Q: An arginine projects from a helix of the target, UPF0102 protein AVO35_11590 from the FCB group, toward a nanobody. What surrounds it in the complex formed by these sequences?

Target: MSDLSAEAESFVCGWLEERGWSVLCRNFRTRRAEIDLIAAREDITAFVEVKFAGDGSRTIALEKIDSVKQSRIVRGALAYLSANPASGQVRFDVAVVRGSSGDMRMGEYIEDAFRPGID

Starting nanobody: EVKLVESGGGLVQPGGSLRLSCAASGSIFSFPIMGWYRQTPGKQRDLVADIFSDGDIEYGDSVKGRFTISRDNTKNTVYLQMNSLKPEDTAVYYCYGLISRQFLYWGQGTQVTVSS

Co-folded model of the target and the binder:
């Protein structure tokens, strides 16, 4: 993990905590997936992908998570939940962090960035 | 209300076979992924196998080549064919499913015991 990536994750942790979330885990790893942040609020468990986009105009903050990565994130979430049971909603979010080292801000927080198998 | 009900567990000798079934009841939702985890006493649950509605399958390393997962999307049912069973496969097998509204459901578990 780069220094900017770690700083962006820390920024997102604080941003979520200010909004009533409890950050349960950072950098949860399996053989097949890595989940950047896992947070809970009420009956929702959110699996958050953190992207550091800086302030570049061409930064692809809206780049969709492809189907292969979605499947890996879903399986990583299930691995976490198998060891840490929760019966509430499971949600997959994206946090886009902008700015620079020491001066980061939330650019865009995308709730429900994808839903596996939605028709 | 969605419920997952496992069946097919039991006692079997080493080298034997069992077929587990898990059916969703009281649901009209699709399940993007269904699968099986297992748990031995004092340990965390381990992946056995899962299957996406499009047929993408993953197996746990210890069961690959011996177990086969399949599903019937019209019945919201997942199956686990377990062949060449070993004493190490002794566990409670839990069915799970994630529905399209992003709720995760777990079954009550079914005991599989492999012993002489």
């Amino acid at each position: 993990m780069s220094d900017l990536s770690a700083e962006a994750e820390s920024f997102v942790c604080g941003w979520l905590e200010e909004r009533g979330w409890s950050v349960l885990c950072r950098n949860f790893r399996t053989r097949r997936a890595e989940i950047d942040l896992i947070a809970a609020r009420e009956d929702i468990t959110a699996f958050v992908e953190v992207k550091f986009a800086g302030d570049g105009s061409r930064t692809i903050a809206l780049e969709k998570i492809d189907s292969v990565k979605q499947s890996r994130i879903v399986r990583g979430a299930l691995a976490y939940l198998s060891a840490n049971p929760a019966s509430g909603q499971v949600r997959f979010d994206v946090a886009v962090v902008r700015g620079s080292s020491g001066d980061m801000r939330m650019g865009e927080y995308i709730e429900d960035a994808f839903r596996p198998g939605i028709d | 209300e969605v419920k997952l009900v496992e069946s097919g567990g039991g006692l079997v000798q080493p080298g034997g076979s069992l077929r587990l079934s898990c059916a969703a009841s009281g649901s009209i939702f699709s399940f993007p992924i269904m699968g099986w985890y297992r748990q031995t006493p004092g340990k965390q649950r381990d992946l056995v196998a899962d299957i996406f509605s499009d047929g993408d399958i993953e197996y746990g390393d210890s069961v690959k080549g011996r177990f086969t997962i399949s599903r019937d999307n019209t019945k919201n049912t997942v199956y686990l064919q377990m062949n060449s069973l070993k004493p190490e496969d002794t566990a409670v097998y839990y069915c799970y499913g994630l529905i399209s509204r992003q709720f995760l459901y777990w079954g009550q578990g079914t005991q599989v015991t492999v012993s002489s």

A: Numbering each chain sequentially, without an antibody scheme, that is target Arg75. It forms salt bridges with the binder's Asp50, Asp56 and Glu58 and lies against Phe52, all in CDR2. Binder CDR3 and framework residues cover Leu78, Leu81 and Ser82 further along the helix. CDR3 also reaches the target strand at Val90, while CDR1 meets the loop around Pro116. All structures and binding effects here are computed estimates, untested by experiment.

Q: The starting design is the current lead. What does Pro32Ser/Ser100Gly do?

A: It underperforms in silico. In CDR1, Ser32 keeps proline's contact with target Pro116 but loses Gly117, and binder Phe103 leaves target Gly88. Position 100 in CDR3 only grazes the target either way. Both mutations add flexibility, which may loosen the loops.

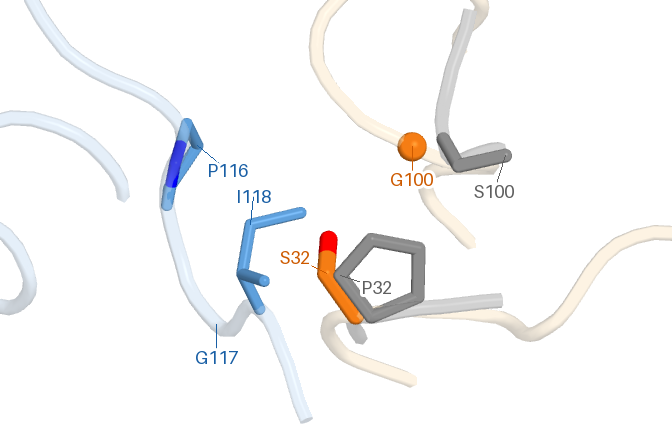
Pro32Ser/Ser100Gly near target Pro116, Gly117 and Ile118, with old side chains gray, new ones orange and target residues blue. Each close-up shows one of several predicted models, with close polar atoms joined by dashes; the text counts only contacts that most of the models share.

Q: And Phe52Arg/Tyr59Met, in CDR2?

A: Predicted binding is far weaker, with no reliable placement of the nanobody. Phe52 lies across target Ser71, Val74 and Arg75, whereas Tyr59 only brushes target Arg32. Replacing the ring with a positive charge beside Arg75 is the likelier cause, though the mutations are not separated.

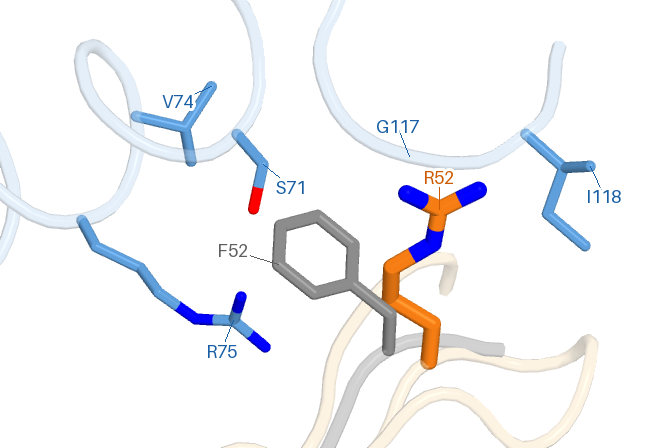
Phe52Arg with target Ser71, Val74 and Arg75.

Q: How does Asp56Leu/Glu58Tyr fare?

A: It underperforms badly in silico and yields no trustworthy complex. In the current lead, both acids pair with target Arg75, and Glu58 also pairs with target Arg32. Neutral replacements cannot form those salt bridges, probably leaving this positive patch poorly compensated.

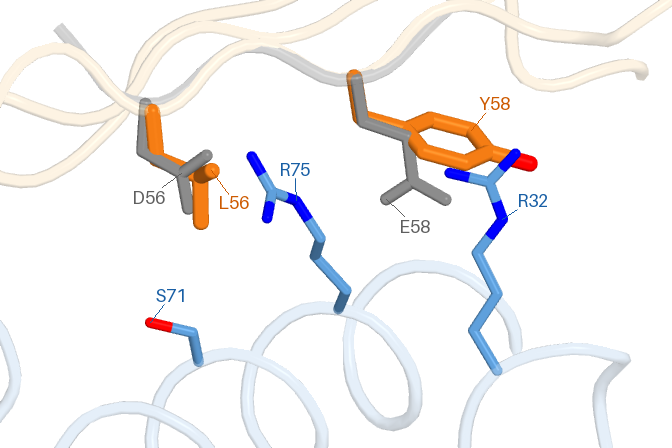
Asp56Leu/Glu58Tyr laid onto the earlier design's pose, with target Arg32, Ser71 and Arg75.

Q: What about Gln102Met/Phe103Arg, in CDR3?

A: This variant is predicted to bind far more tightly and becomes the current lead. Met102 keeps the backbone hydrogen bond to target Val90. It gives up glutamine's hydrogen bond to Asp112 but adds Phe92 and Pro116 to its contacts with Val90 and Arg115, a largely nonpolar setting that plausibly suits methionine. Arg103 trades phenylalanine's contacts with target Gly88 and Gln89 for a hydrogen bond to the Ser87 backbone. Either mutation or both could be responsible.

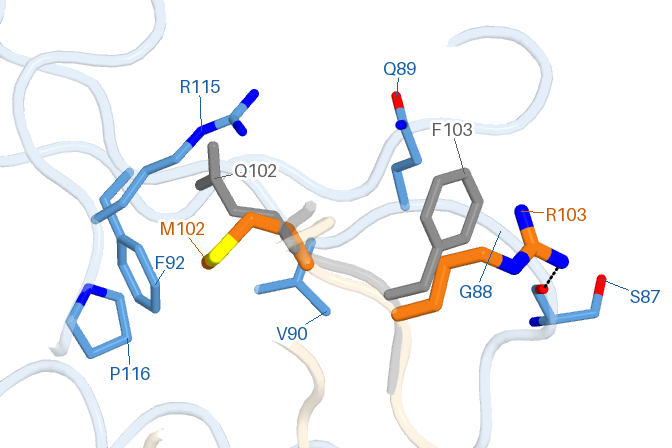
Gln102Met/Phe103Arg with target Ser87, Val90, Phe92, Arg115 and Pro116.

Q: What happens with Phe52Trp?

A: It underperforms the current lead by a wide margin in silico. The larger ring keeps target Ser71 and Val74 and reaches Pro116, but loses Arg75. Binder Asp56 also loses its backbone hydrogen bond to Arg75, so in this setting tryptophan seems to disturb CDR2's hold on the arginine.

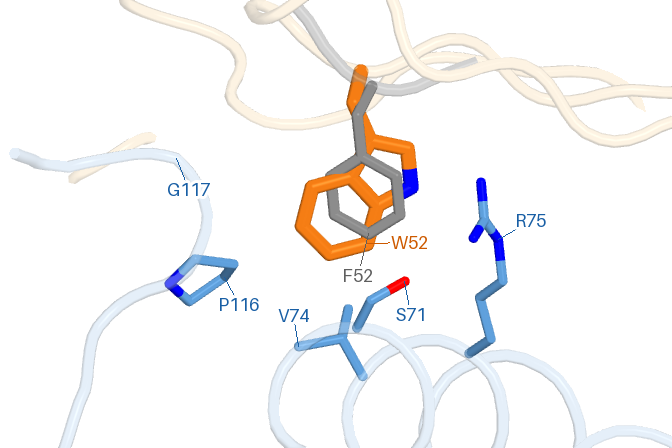
Phe52Trp with target Ser71, Val74, Arg75 and Pro116.

Q: And Phe52Ile/Arg101Leu?

A: Much weaker binding is predicted. Ile52 touches target Ser71 and Arg75 but not Val74, which binder Ile33 picks up. In CDR3, Leu101 makes a backbone hydrogen bond to target Gln89, which Arg101 only skims. Those gains evidently fall short, perhaps because isoleucine covers the helix less well than a flat ring.

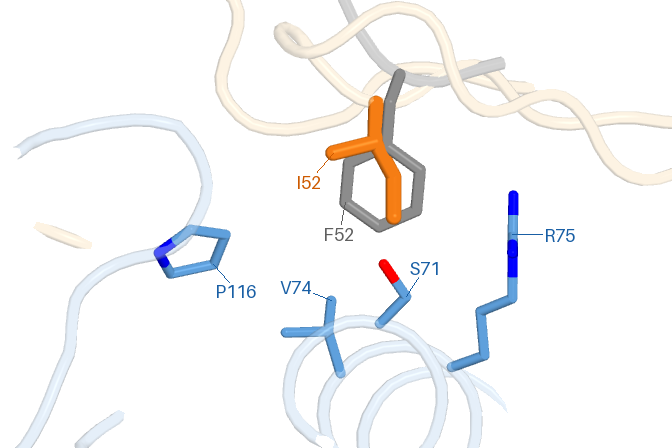
Phe52Ile with target Ser71, Val74 and Arg75.

Q: What comes of Asp50Phe/Leu104Ile?

A: In silico it underperforms heavily, and its position on the target is uncertain. Phenylalanine cannot replace Asp50's salt bridge to target Arg75. Isoleucine branches nearer the backbone, which may spoil Leu104's fit against target Leu78 and Leu81.

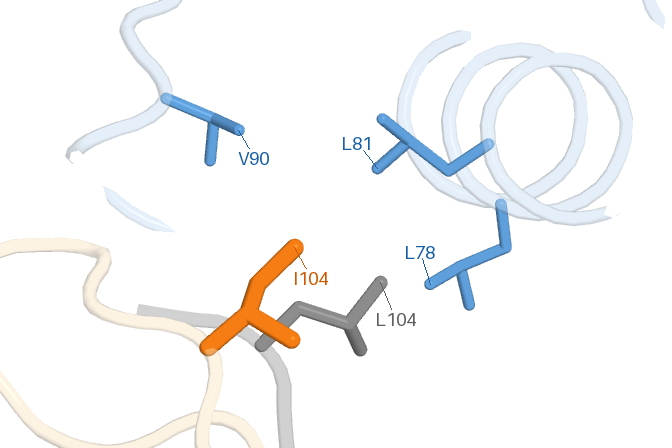
Leu104Ile with target Leu78, Leu81 and Val90.

Q: How about Asp50Trp/Arg103Asn?

A: The pair is predicted to bind far more weakly, with no dependable complex. A bulky ring replaces the acid next to target Arg75, and asparagine may be too short to reach the target's Ser87 backbone as Arg103 does.

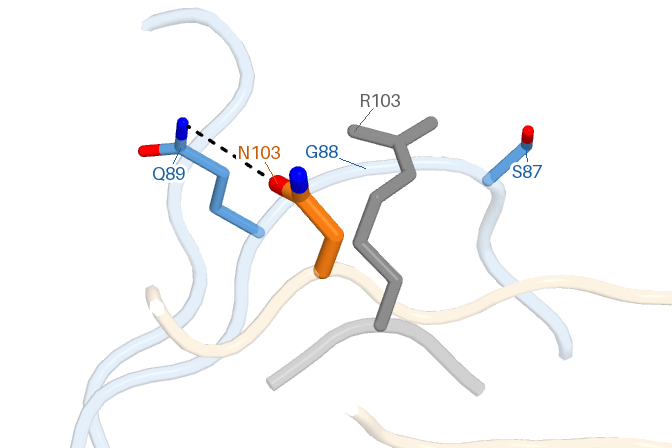
Arg103Asn with target Ser87, Gly88 and Gln89.

Q: What is the result for Asp50Glu/Glu58Gln?

A: It greatly underperforms in silico, without a settled binding position. Glu50 keeps its charge but is longer, while Gln58 keeps its shape but cannot form salt bridges with target Arg32 and Arg75. The patch may be sensitive to reach, charge or both.

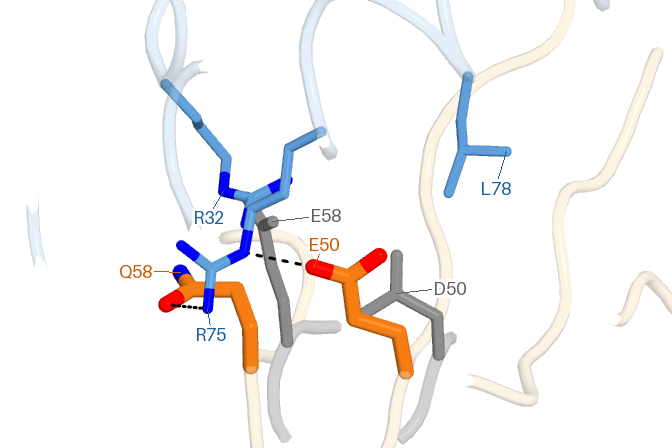
Asp50Glu/Glu58Gln with target Arg32, Arg75 and Leu78.

Q: And Asp56Glu/Ser100Phe?

A: Modelled binding is far weaker, and no convincing arrangement emerges. Lengthening Asp56 could misalign its salt bridge to target Arg75. Alternatively, phenylalanine could crowd the loop at target Arg115, which the small Ser100 hardly reaches.

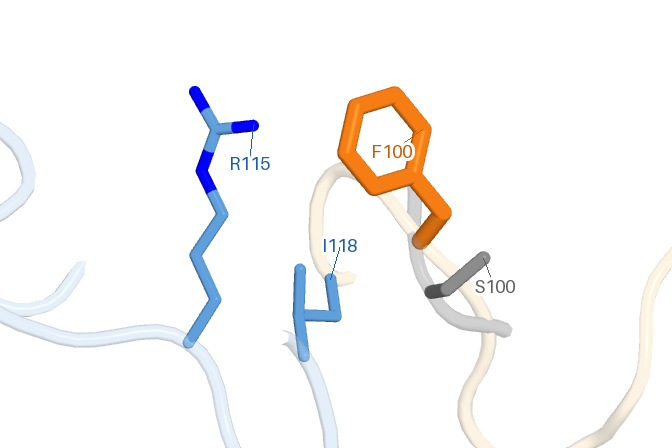
Ser100Phe with target Arg115 and Ile118.

Q: What does Phe52Tyr do?

A: This mutation underperforms severely in silico and leaves the docking unresolved. Only a hydroxyl is added to the ring lying on target Ser71, Val74 and Arg75. That polar tip may be hard to accommodate, but there are no reliable contacts to confirm it.

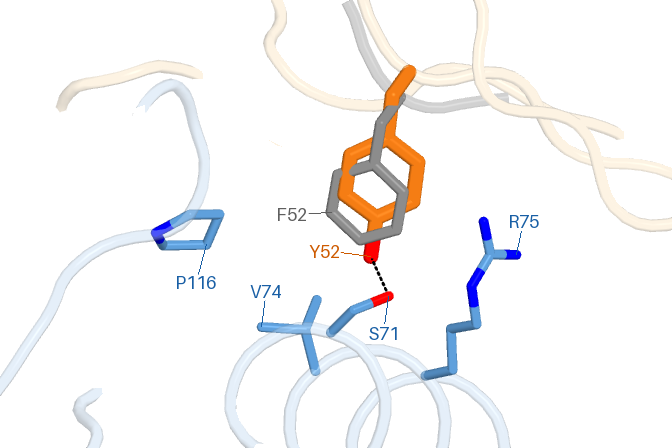
Phe52Tyr with target Ser71, Val74, Arg75 and Pro116.

Q: How does Pro32Lys fare?

A: It is predicted to bind more weakly. Where proline touches only target Pro116, lysine adds Gly117, Ile118 and a salt bridge to Asp119. CDR3 gains backbone hydrogen bonds, but Arg103 loses its bond to target Ser87, and Asp50 sits less snugly against Arg75. Those losses may outweigh the gains.

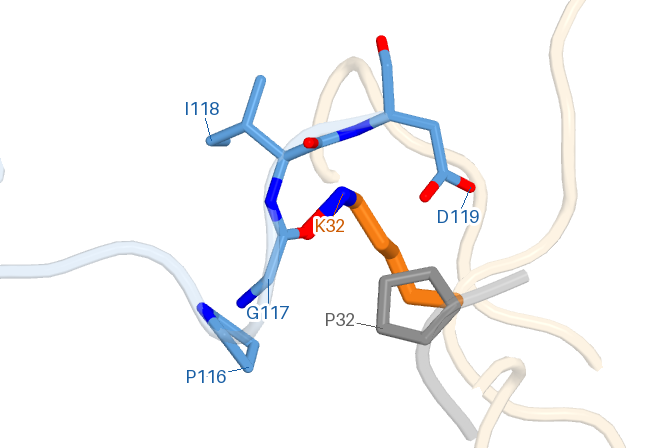
Pro32Lys with target Pro116, Gly117, Ile118 and Asp119.

Q: What about Tyr96Phe, at the base of CDR3?

A: It outperforms the current lead in silico and takes its place. Either ring rests against target Leu78, and binder Ile33 now also contacts Val74. Removing a hydroxyl probably suits this hydrophobic stretch of helix.

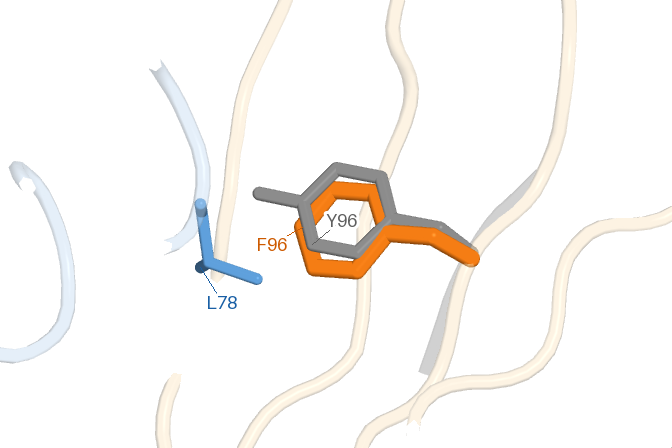
Tyr96Phe with target Leu78.

Q: And Pro32Lys with Phe96 in place?

A: The prediction is for weaker binding. Lysine gives up proline's close contact with target Pro116, only skirts that loop and makes no salt bridge to Asp119. The binder's framework Asp61 also loses its salt bridge to target Arg32.

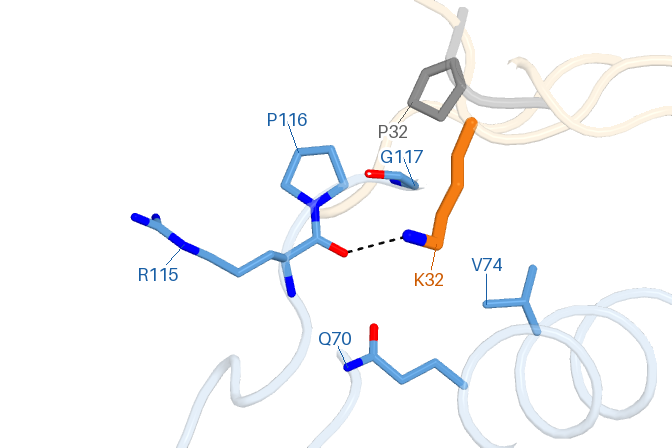
Pro32Lys with target Gln70, Arg115, Pro116 and Gly117.

Q: What follows from Asp50Glu/Met102Asn?

A: The variant falls far short in silico, with no credible binding geometry. The acid facing target Arg75 is lengthened, and short, polar asparagine is unlikely to fill methionine's place among target Val90, Phe92 and Pro116. Either could be costly.

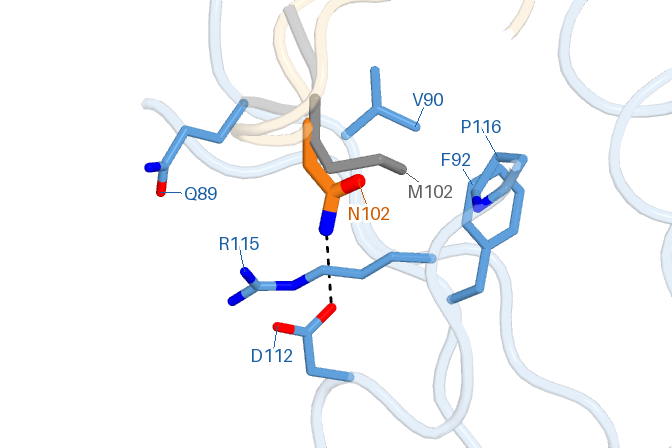
Met102Asn with target Val90, Phe92, Arg115 and Pro116.

Q: And Asp50Leu/Leu98Ser?

A: It is expected to bind much more weakly and cannot be placed with confidence. Leucine is close to aspartate in size but has no charge to offer target Arg75. Leu98 in CDR3 has little contact with target Pro116, although serine could leave that loop less well supported.

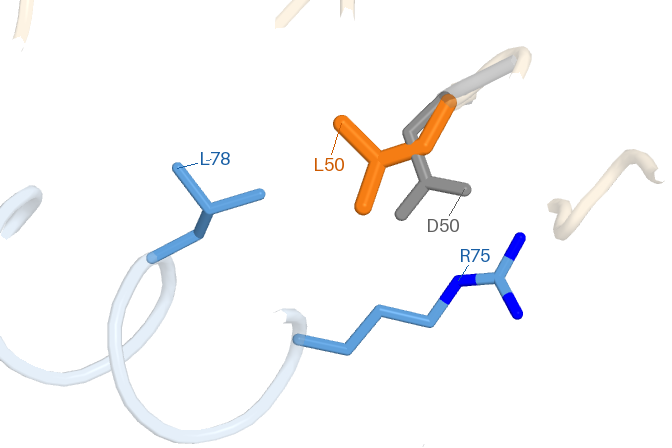
Asp50Leu laid onto the earlier design's pose, with target Arg75 and Leu78.

Q: What does Ile33Leu do, in CDR1?

A: Predicted binding is about unchanged, so the current lead stays. Leucine contacts target Val74 and Leu78 more lightly than isoleucine, while binder Arg103 gains a salt bridge to target Asp43. These differences may cancel.

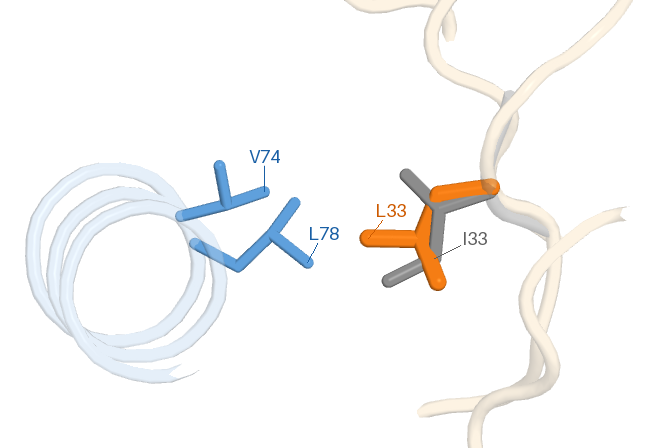
Ile33Leu with target Val74 and Leu78.

Q: How does Pro32Lys/Phe52Trp fare?

A: It outperforms in silico and becomes the current lead. Lys32 lies along target Arg115 and Pro116, hydrogen-bonds to the Pro116 backbone and pairs with Asp119. Trp52 reaches Pro116 while keeping Ser71, Val74 and, this time, Arg75. Binder Ile33 shifts from Val74 to Pro116, Ser53 hydrogen-bonds to the target's Ile118 backbone, and Arg103 pairs with target Asp43.

Each mutation underperforms alone, so they may cooperate in holding the Pro116 loop. However, the step with Trp52 alone lacks Phe96, which could also matter.

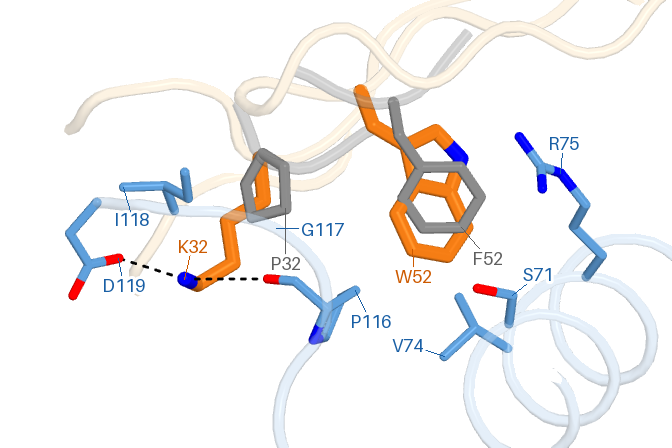
Pro32Lys/Phe52Trp with target Ser71, Val74, Arg75, Pro116 and Asp119.

Q: And Trp52Ser/Leu104Ile?

A: Far weaker binding is predicted, with no well-defined complex. Serine is too small to span the target's helix and Pro116 as tryptophan does, and isoleucine may fit Leu78 and Leu81 poorly. Their separate effects are unknown.

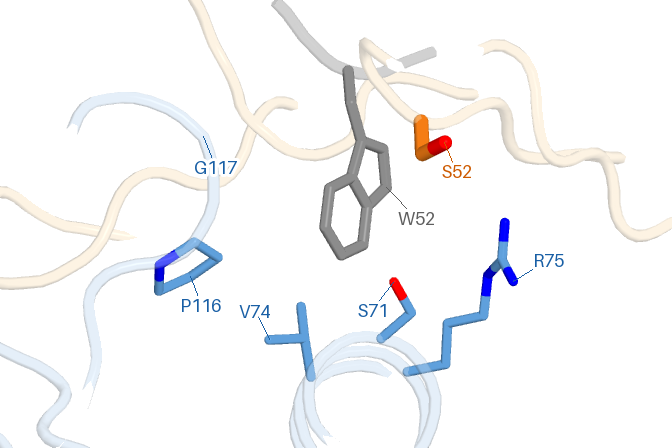
Trp52Ser with target Ser71, Val74, Arg75 and Pro116.

Q: Which design is best overall?

A: The one carrying Pro32Lys/Phe52Trp/Tyr96Phe/Gln102Met/Phe103Arg. It is predicted to bind far more tightly than the starting nanobody, with a confidently modelled interface.

Final nanobody: EVKLVESGGGLVQPGGSLRLSCAASGSIFSFKIMGWYRQTPGKQRDLVADIWSDGDIEYGDSVKGRFTISRDNTKNTVYLQMNSLKPEDTAVYYCFGLISRMRLYWGQGTQVTVSS

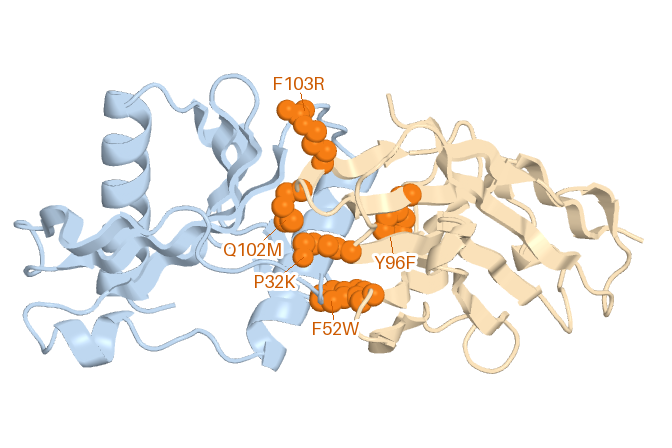
The whole final complex, with the target pale blue, the binder pale orange and side chains that differ from the start as orange spheres.

Q: What does this target want from a binder?

A: The predictions favor acids facing its arginines: binder Asp50, Asp56 and Glu58 around target Arg75, with Glu58 and Asp61 reaching target Arg32 and Arg31, respectively. Every variant altering 50, 56 or 58 underperforms badly in silico, even with aspartate changed to glutamate, though each carries a second mutation.

Along the helix, they favor nonpolar side chains: phenylalanine at binder 96, leucine at 104, and isoleucine or leucine at 33. Position 52 does best with phenylalanine, or with tryptophan alongside Lys32, which reaches target Asp119. At the strand, the favored pair is Met102, tucked against target Val90 and Phe92, and Arg103, reaching Ser87 and Asp43.

The predictions argue against neutralizing or lengthening the CDR2 acids, against tyrosine at 52 or variants with a nonaromatic residue there, and against introducing Lys32 or Trp52 alone. New contacts appear most useful when the hold on Arg75 is preserved.